The starting design is a nanobody that rests against a ParB/Sulfiredoxin domain-containing protein from Microbacteriaceae, touching it with all three CDR loops and a little of its framework. All the structures and binding outcomes here are computed, and none has been measured.

Target sequence: MLWHPDPAAHDYDAAASYLALTIRAKDARRIADRLRAAKSTSFKAKDILRASALPLLPRDNPDVAKQLGRIAVGEPLSPCLIVRGDLAGGRPAQIADGYHRVCASNYIDEDADIPVRIVGL

Starting nanobody: QVQLVESGGGLVQPGGSLRLSCVASGFTSIVVYSNWFRQAPGKEREFVAGVLSVLDLTYYADSVKGRFTVSRDDAKNTVYLQMNSLKPEDTGVYYCKRLYLRENKVLWGQGTQVTVSS

Computed backbone of the complex, before any changes:
Amino acid sequence: MLWHPDPAAHDYDAAASYLALTIRAKDARRIADRLRAAKSTSFKAKDILRASALPLLPRDNPDVAKQLGRIAVGEPLSPCLIVRGDLAGGRPAQIADGYHRVCASNYIDEDADIPVRIVGL
Amino acid sequence: QVQLVESGGGLVQPGGSLRLSCVASGFTSIVVYSNWFRQAPGKEREFVAGVLSVLDLTYYADSVKGRFTVSRDDAKNTVYLQMNSLKPEDTGVYYCKRLYLRENKVLWGQGTQVTVSS
């Protein structure tokens, strides 16, 4: 699978909008800014889903199927944006951007290394 | 050394048909996708059709839907492109592209010329 080296500028806005559902908008924006400054790393698709406590969506889910189509034609995917979980506090990781890309990648190879940027809350 | 070799190109009249083949030689590894691209003179290489092998899903550019069919023979390590109802706009060099799972490596063939002319 091909990946862009960096997320698009609008991906950080999408992540902030997602986070604003559960935290104050100013704090969501600060986390998005920290994600923009974070170094790239990687995690396995299966580990991201498990740490996030999220299901593997069906491959016929419209958004997953869209990502599978991009993979199939060799279009690069954007790296994912993750907020680190808190094991001691029982809070799962948050896929602030890229859930359907993680699902699509998992169907290709559950051990696929997914490029991410990740920060704590 | 792994190579992809395309064959089956040629000169054909509008409305005609051709069948392209892409044979991989060398090693056998799990293929993520096998795709056909084409390039007309002075234009960028464009996606035509392909198969996402791990899920057995096929994909087509809008310009070729209903006219072209991709298929494969895994025993022969070969992917085919059946091209029907050919148009002058289909003229170009057709390339085979594969992505191998474990290597995460893209491989291109040398190309085969298709010319659709009156």

Residues are numbered sequentially along each chain, not by an antibody scheme. Much of the interface lies along one target helix, where the binder's L55 meets L68, Y59 covers G69 and A72, and the framework residue F47 touches V73. The binder's Y33 lies against A72 and G74, while N35 hydrogen-bonds to the A72 backbone.

On another helical stretch, target I108 is surrounded by the binder's V32, V54 and L52, the last of which also reaches A72. From CDR3, L101 touches target D109 and N104 hydrogen-bonds to the backbone of target M1. Each trial makes a change to the running best and is compared with it.

What does L57I do in CDR2? Predicted affinity falls, and the starting design remains the running best. Neither leucine nor isoleucine keeps up a contact with the target here, so the contacts don't explain the loss. Isoleucine branches closer to the backbone, which might affect how the loop sits.

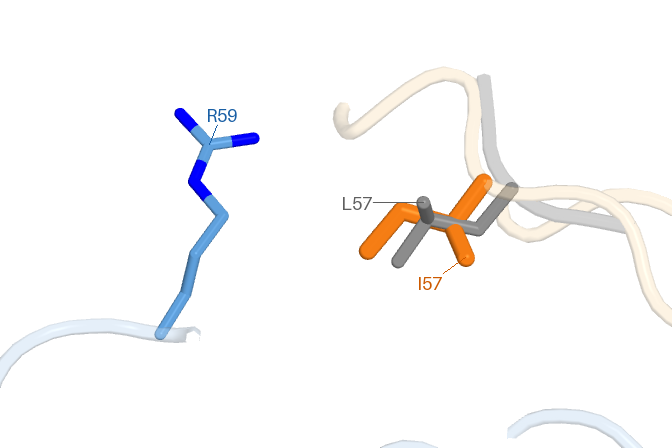
L57I near target R59, with the old side chain in gray, the new one in orange and target residues in blue. The close-ups each come from a single predicted structure, whose polar contacts are dashed; the text follows the consensus of the predictions, so the two can differ.

How about Y33F, in CDR1? This raises predicted affinity and becomes the running best. The ring lies against target A72 and G74 with or without its hydroxyl, and the binder's L99 gains a contact with target L2. A plain hydrocarbon ring may suit this small, largely nonpolar surface better, since a hydroxyl is costly to shield from water unless it finds a partner.

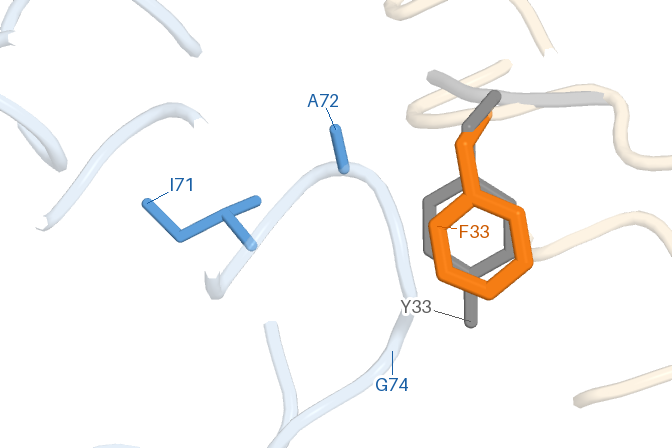
Y33F with target I71, A72 and G74.

What happens with V54K, in CDR2? Predicted affinity drops, so the change is left behind. Valine sat against target I108, whereas lysine only grazes Y107 and I108. The binder's L52 picks up target I71, but N104 loses its hydrogen bond to M1. A long, charged side chain is probably a poor substitute for a compact, greasy one beside an isoleucine.

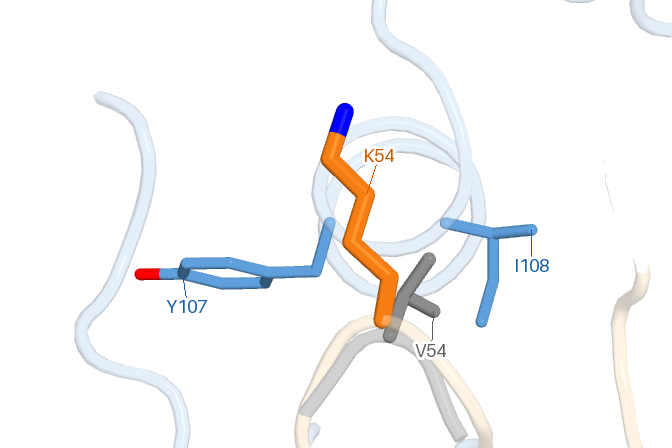
V54K beside target Y107 and I108.

And V54P, at the same position? Here predicted affinity falls sharply. Valine's contact with target I108 gives way to a complex that cannot be modelled with confidence. Proline is small and nonpolar too, but it restricts the backbone and removes an amide hydrogen, so it may distort the loop.

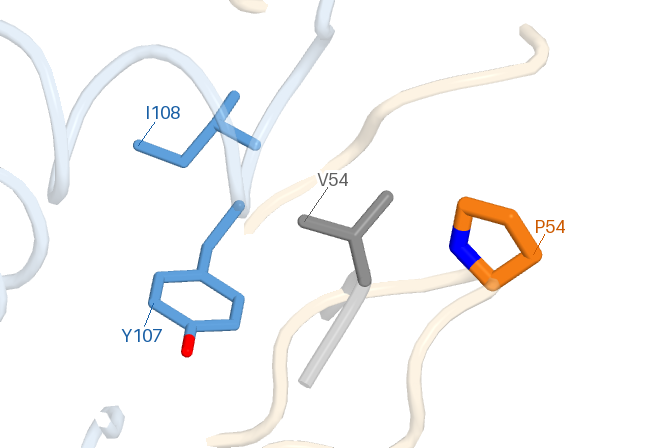
V54P with target Y107 and I108.

How does Y59W fare on the CDR2 side? The result is a large fall in predicted affinity. The binder's tyrosine lay over target G69 and A72, and with tryptophan no reliable binding arrangement emerges. Glycine and alanine leave a flat stretch of helix that a single ring can cover, and the double ring may be too broad for the space.

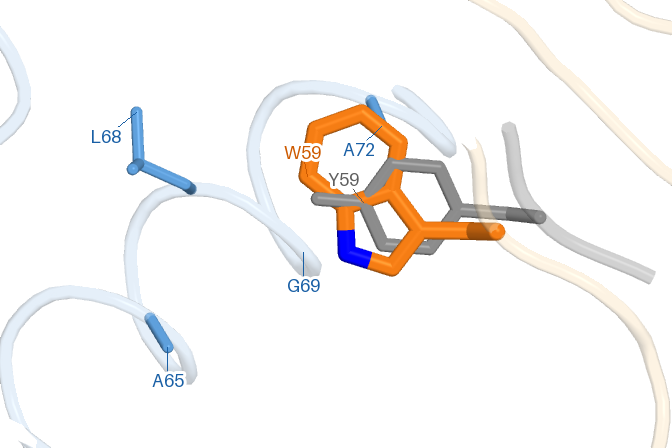
Y59W alongside target A65, L68, G69 and A72.

What comes of L52F, also in CDR2? Predicted affinity falls steeply, and the Y33F design stays in place. In that design, the binder's leucine fits among target L68, A72 and I108. The phenylalanine variant has no dependable placement on the target, which suggests that a rigid ring is too bulky for this spot, however hydrophobic it is.

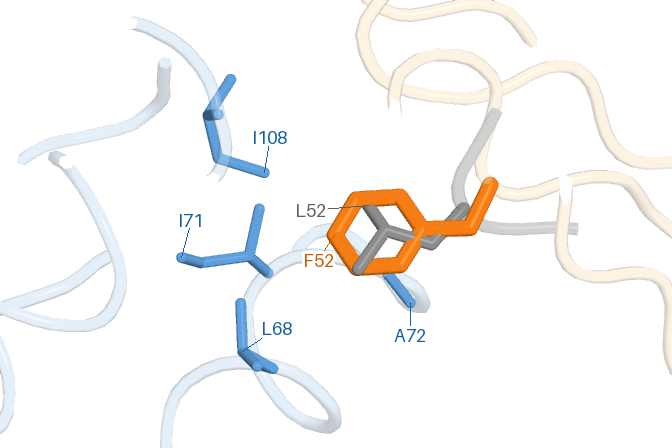
L52F among target L68, I71, A72 and I108.

What is the effect of V32L in CDR1? Predicted affinity rises, and the running best now carries V32L + Y33F. Valine touched only target I108, while the longer leucine also reaches M1 and I71, plausibly filling a hydrophobic gap between them.

The surrounding contacts shift too. The binder's L55 gains target I108, and R102 forms a salt bridge with target D109, while L52 lets go of L68 and L101 lets go of D109.

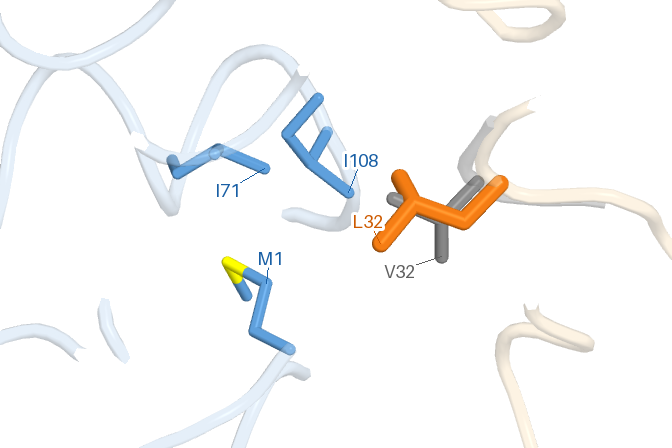
V32L with target M1, I71 and I108.

What does a negative charge do, in the form of L57E? Predicted affinity holds about level, and the change is not kept. Where leucine had no lasting contact, the binder's glutamate forms a salt bridge with target R59. Meanwhile, the hydrogen bond from N104 to target M1 disappears. The two effects may offset each other, or the bridge may be worth little because both charges must give up some contact with water.

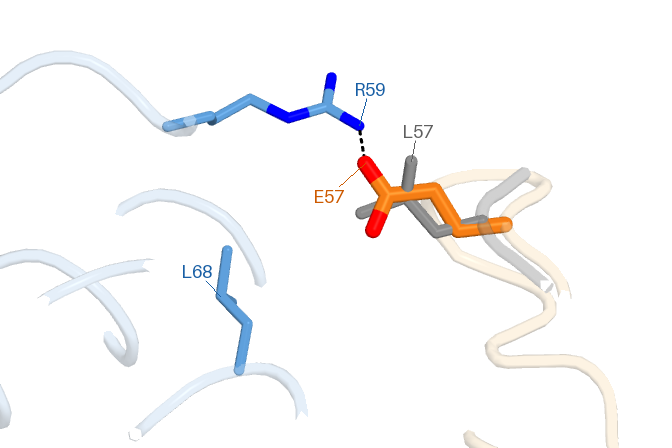
L57E with target R59 and L68.

Does S29G, in CDR1, make a difference? It lifts predicted affinity and joins V32L + Y33F in the running best. Neither serine nor glycine stays in touch with the target, so any effect is presumably indirect. Elsewhere, the binder's V106 gains a contact with target L2, and N104 loses its hydrogen bond to M1. Glycine allows backbone angles that other residues disfavor, which might help CDR1 settle, though the contacts don't establish this.

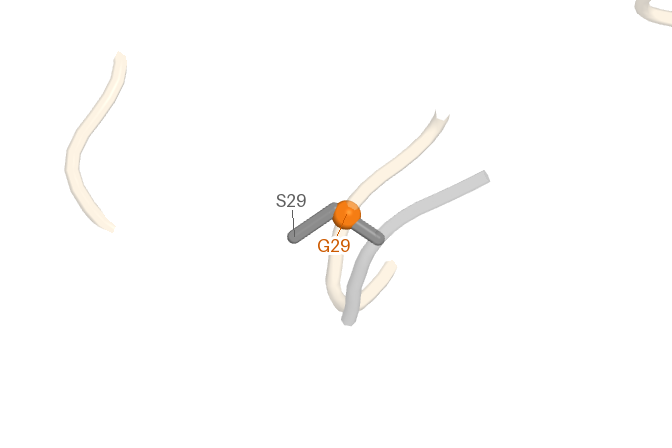
S29G, with no target residue close enough to be drawn.

Where does L57M leave things? Predicted affinity is essentially unchanged, as is the running best. The binder's leucine now brushes target R59, and methionine makes no persistent contact. Exchanging one nonpolar side chain for another at the rim seems to give up little and add little.

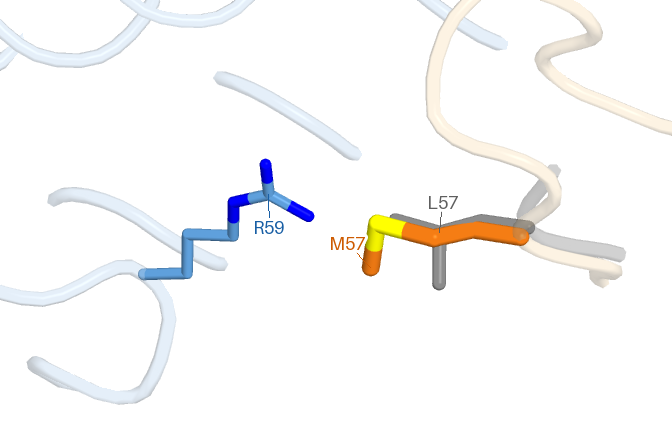
L57M near target R59.

What if L32V restores the original residue, with S29G in place? Predicted affinity drops a long way, so leucine stays. The binder's valine keeps target I108 but no longer reaches M1 or I71, and L52 regaining target L68 does not compensate. The swap has now been made in both directions, and both results point to the value of leucine's extra reach.

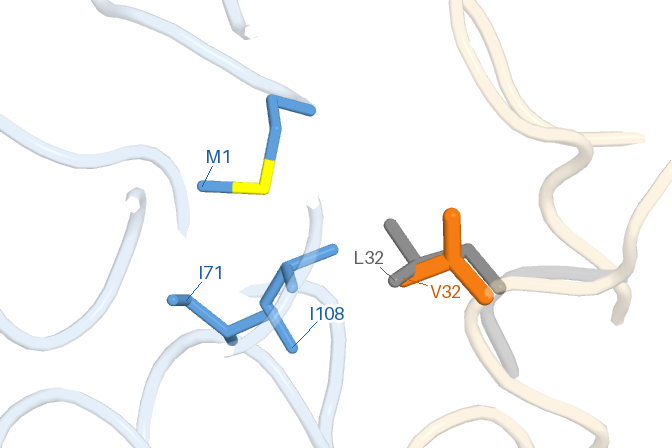
L32V with target M1, I71 and I108.

How does L55V play out in CDR2? It lowers predicted affinity and is set aside. The binder's leucine spanned target L68, Y107 and I108. Of these, valine keeps only Y107, although its backbone makes a hydrogen bond to target R59. The binder's L52 again picks up L68, and V106 loses target L2. The new hydrogen bond apparently cannot repay the lost hydrophobic coverage.

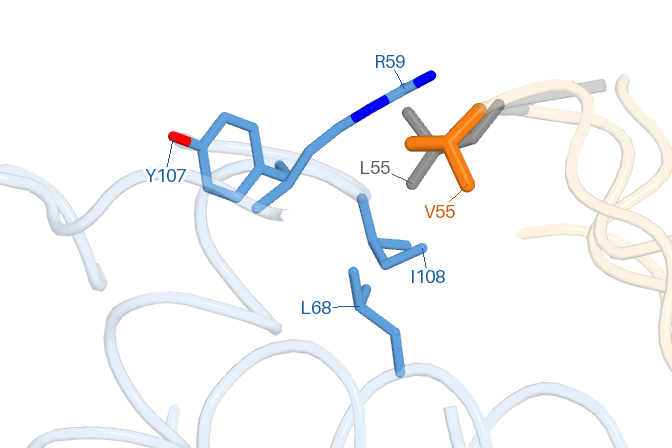
L55V among target R59, L68, Y107 and I108.

What about Y59N? Predicted affinity goes down, and the binder keeps its tyrosine. The ring covered target G69 and A72, but asparagine only just reaches A72. A new contact between the binder's L55 and target R59 is not enough to make up the difference. A short polar side chain probably leaves too much of the helix uncovered.

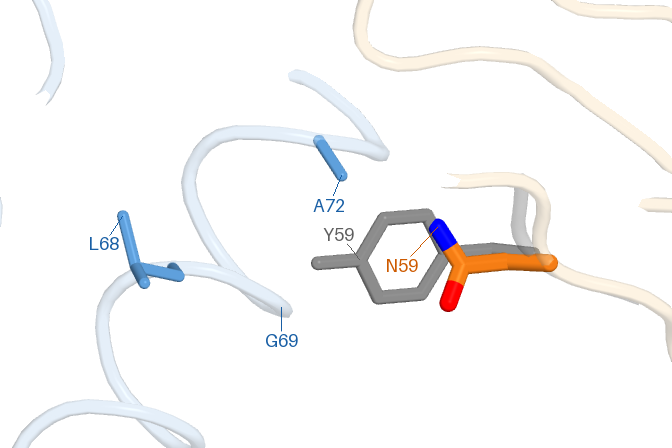
Y59N with target L68, G69 and A72.

And how does Y59S compare with the running best? Predicted affinity falls here too. Like asparagine, the binder's serine loses target G69 and only skims A72. Serine shares tyrosine's hydroxyl but lacks its reach and flat face. Taken with the tryptophan result, this suggests that the position prefers a ring of about tyrosine's size.

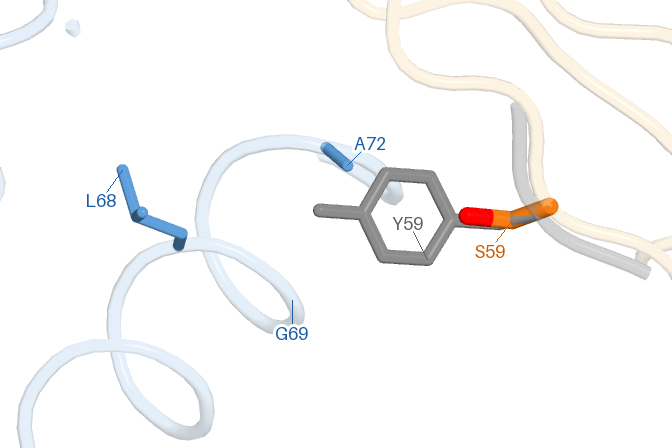
Y59S with target L68, G69 and A72.

What does V54E bring? A large drop in predicted affinity follows, and valine stays. The binder's valine rested on target I108, while the glutamate variant yields no trustworthy complex to inspect. Both a positive and a negative charge have now lost to valine, consistent with a site that prefers a small nonpolar partner.

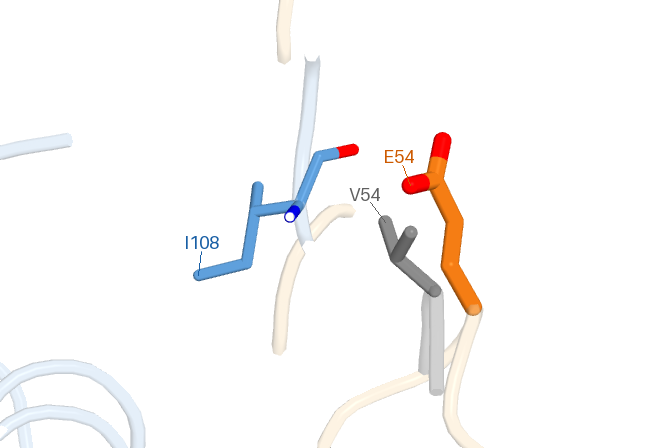
V54E laid onto the earlier design's pose, beside target I108.

How does the binder respond to L52Y? Predicted affinity falls heavily, and the change is dropped. In the running best, leucine sits between target A72 and I108, and with tyrosine the binder's position becomes uncertain. Phenylalanine fared similarly without a hydroxyl, so the ring's bulk and shape are the likelier problem.

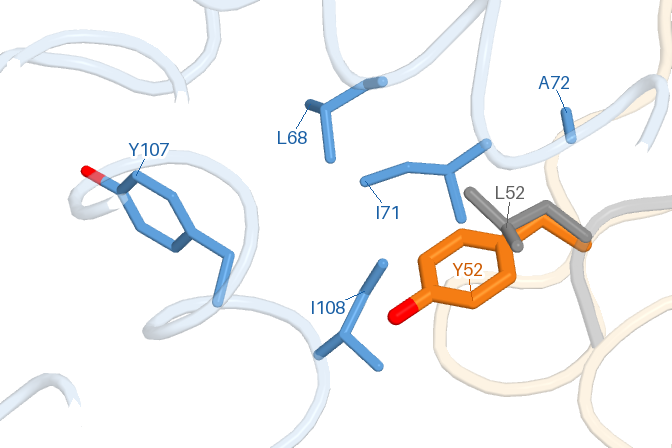
L52Y laid onto the earlier design's pose, with target L68, I71, A72, Y107 and I108.

What happens with L57Q? Predicted affinity falls sharply, leaving the running best as it was. The binder's leucine had only a glancing contact with target R59, yet the glutamine variant cannot be placed with any assurance. The contacts offer no explanation, particularly as the similarly sized glutamate and methionine were both tolerated.

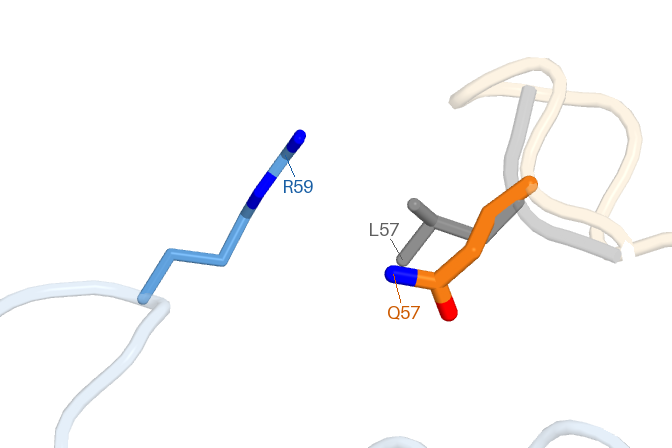
L57Q laid onto the earlier design's pose, near target R59.

The best design overall is S29G + V32L + Y33F, with all of its changes in CDR1. Its predicted affinity is far higher than that of the starting design, and its modelled interface is moderately confident.

Final nanobody: QVQLVESGGGLVQPGGSLRLSCVASGFTGIVLFSNWFRQAPGKEREFVAGVLSVLDLTYYADSVKGRFTVSRDDAKNTVYLQMNSLKPEDTGVYYCKRLYLRENKVLWGQGTQVTVSS

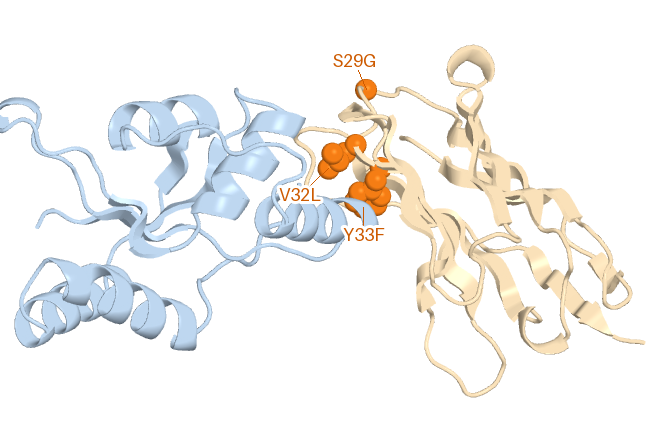
The whole final complex, with the target in pale blue, the binder in pale orange and the side chains that differ from the start as orange spheres.

For this target, the predictions favor closely fitted hydrophobic side chains around I108 and the helix from L68 to V73. On the binder, that means leucine at 32 to reach target M1, I71 and I108, leucine at 52 between A72 and I108, valine at 54 against I108, and leucine at 55 across L68, Y107 and I108. Single rings suit the flatter parts, with phenylalanine at 33 over target A72 and G74, and tyrosine at 59 over G69 and A72. Glycine at 29 is favored without touching the target.

The modelled interface also includes binder N35 bonded to the A72 backbone, F47 on V73, L99 on M1 and L2, V106 on L2, and L101 and R102 at D109. These binder positions were never varied, so their preferences are unknown.

The predictions argue against shortening binder residues 32 or 55 to valine, placing aromatic rings at 52, putting charge or proline at 54, and using tryptophan or small polar residues at 59. Position 57 tolerates glutamate and methionine but not isoleucine or glutamine, and even a salt bridge there brings no clear predicted gain.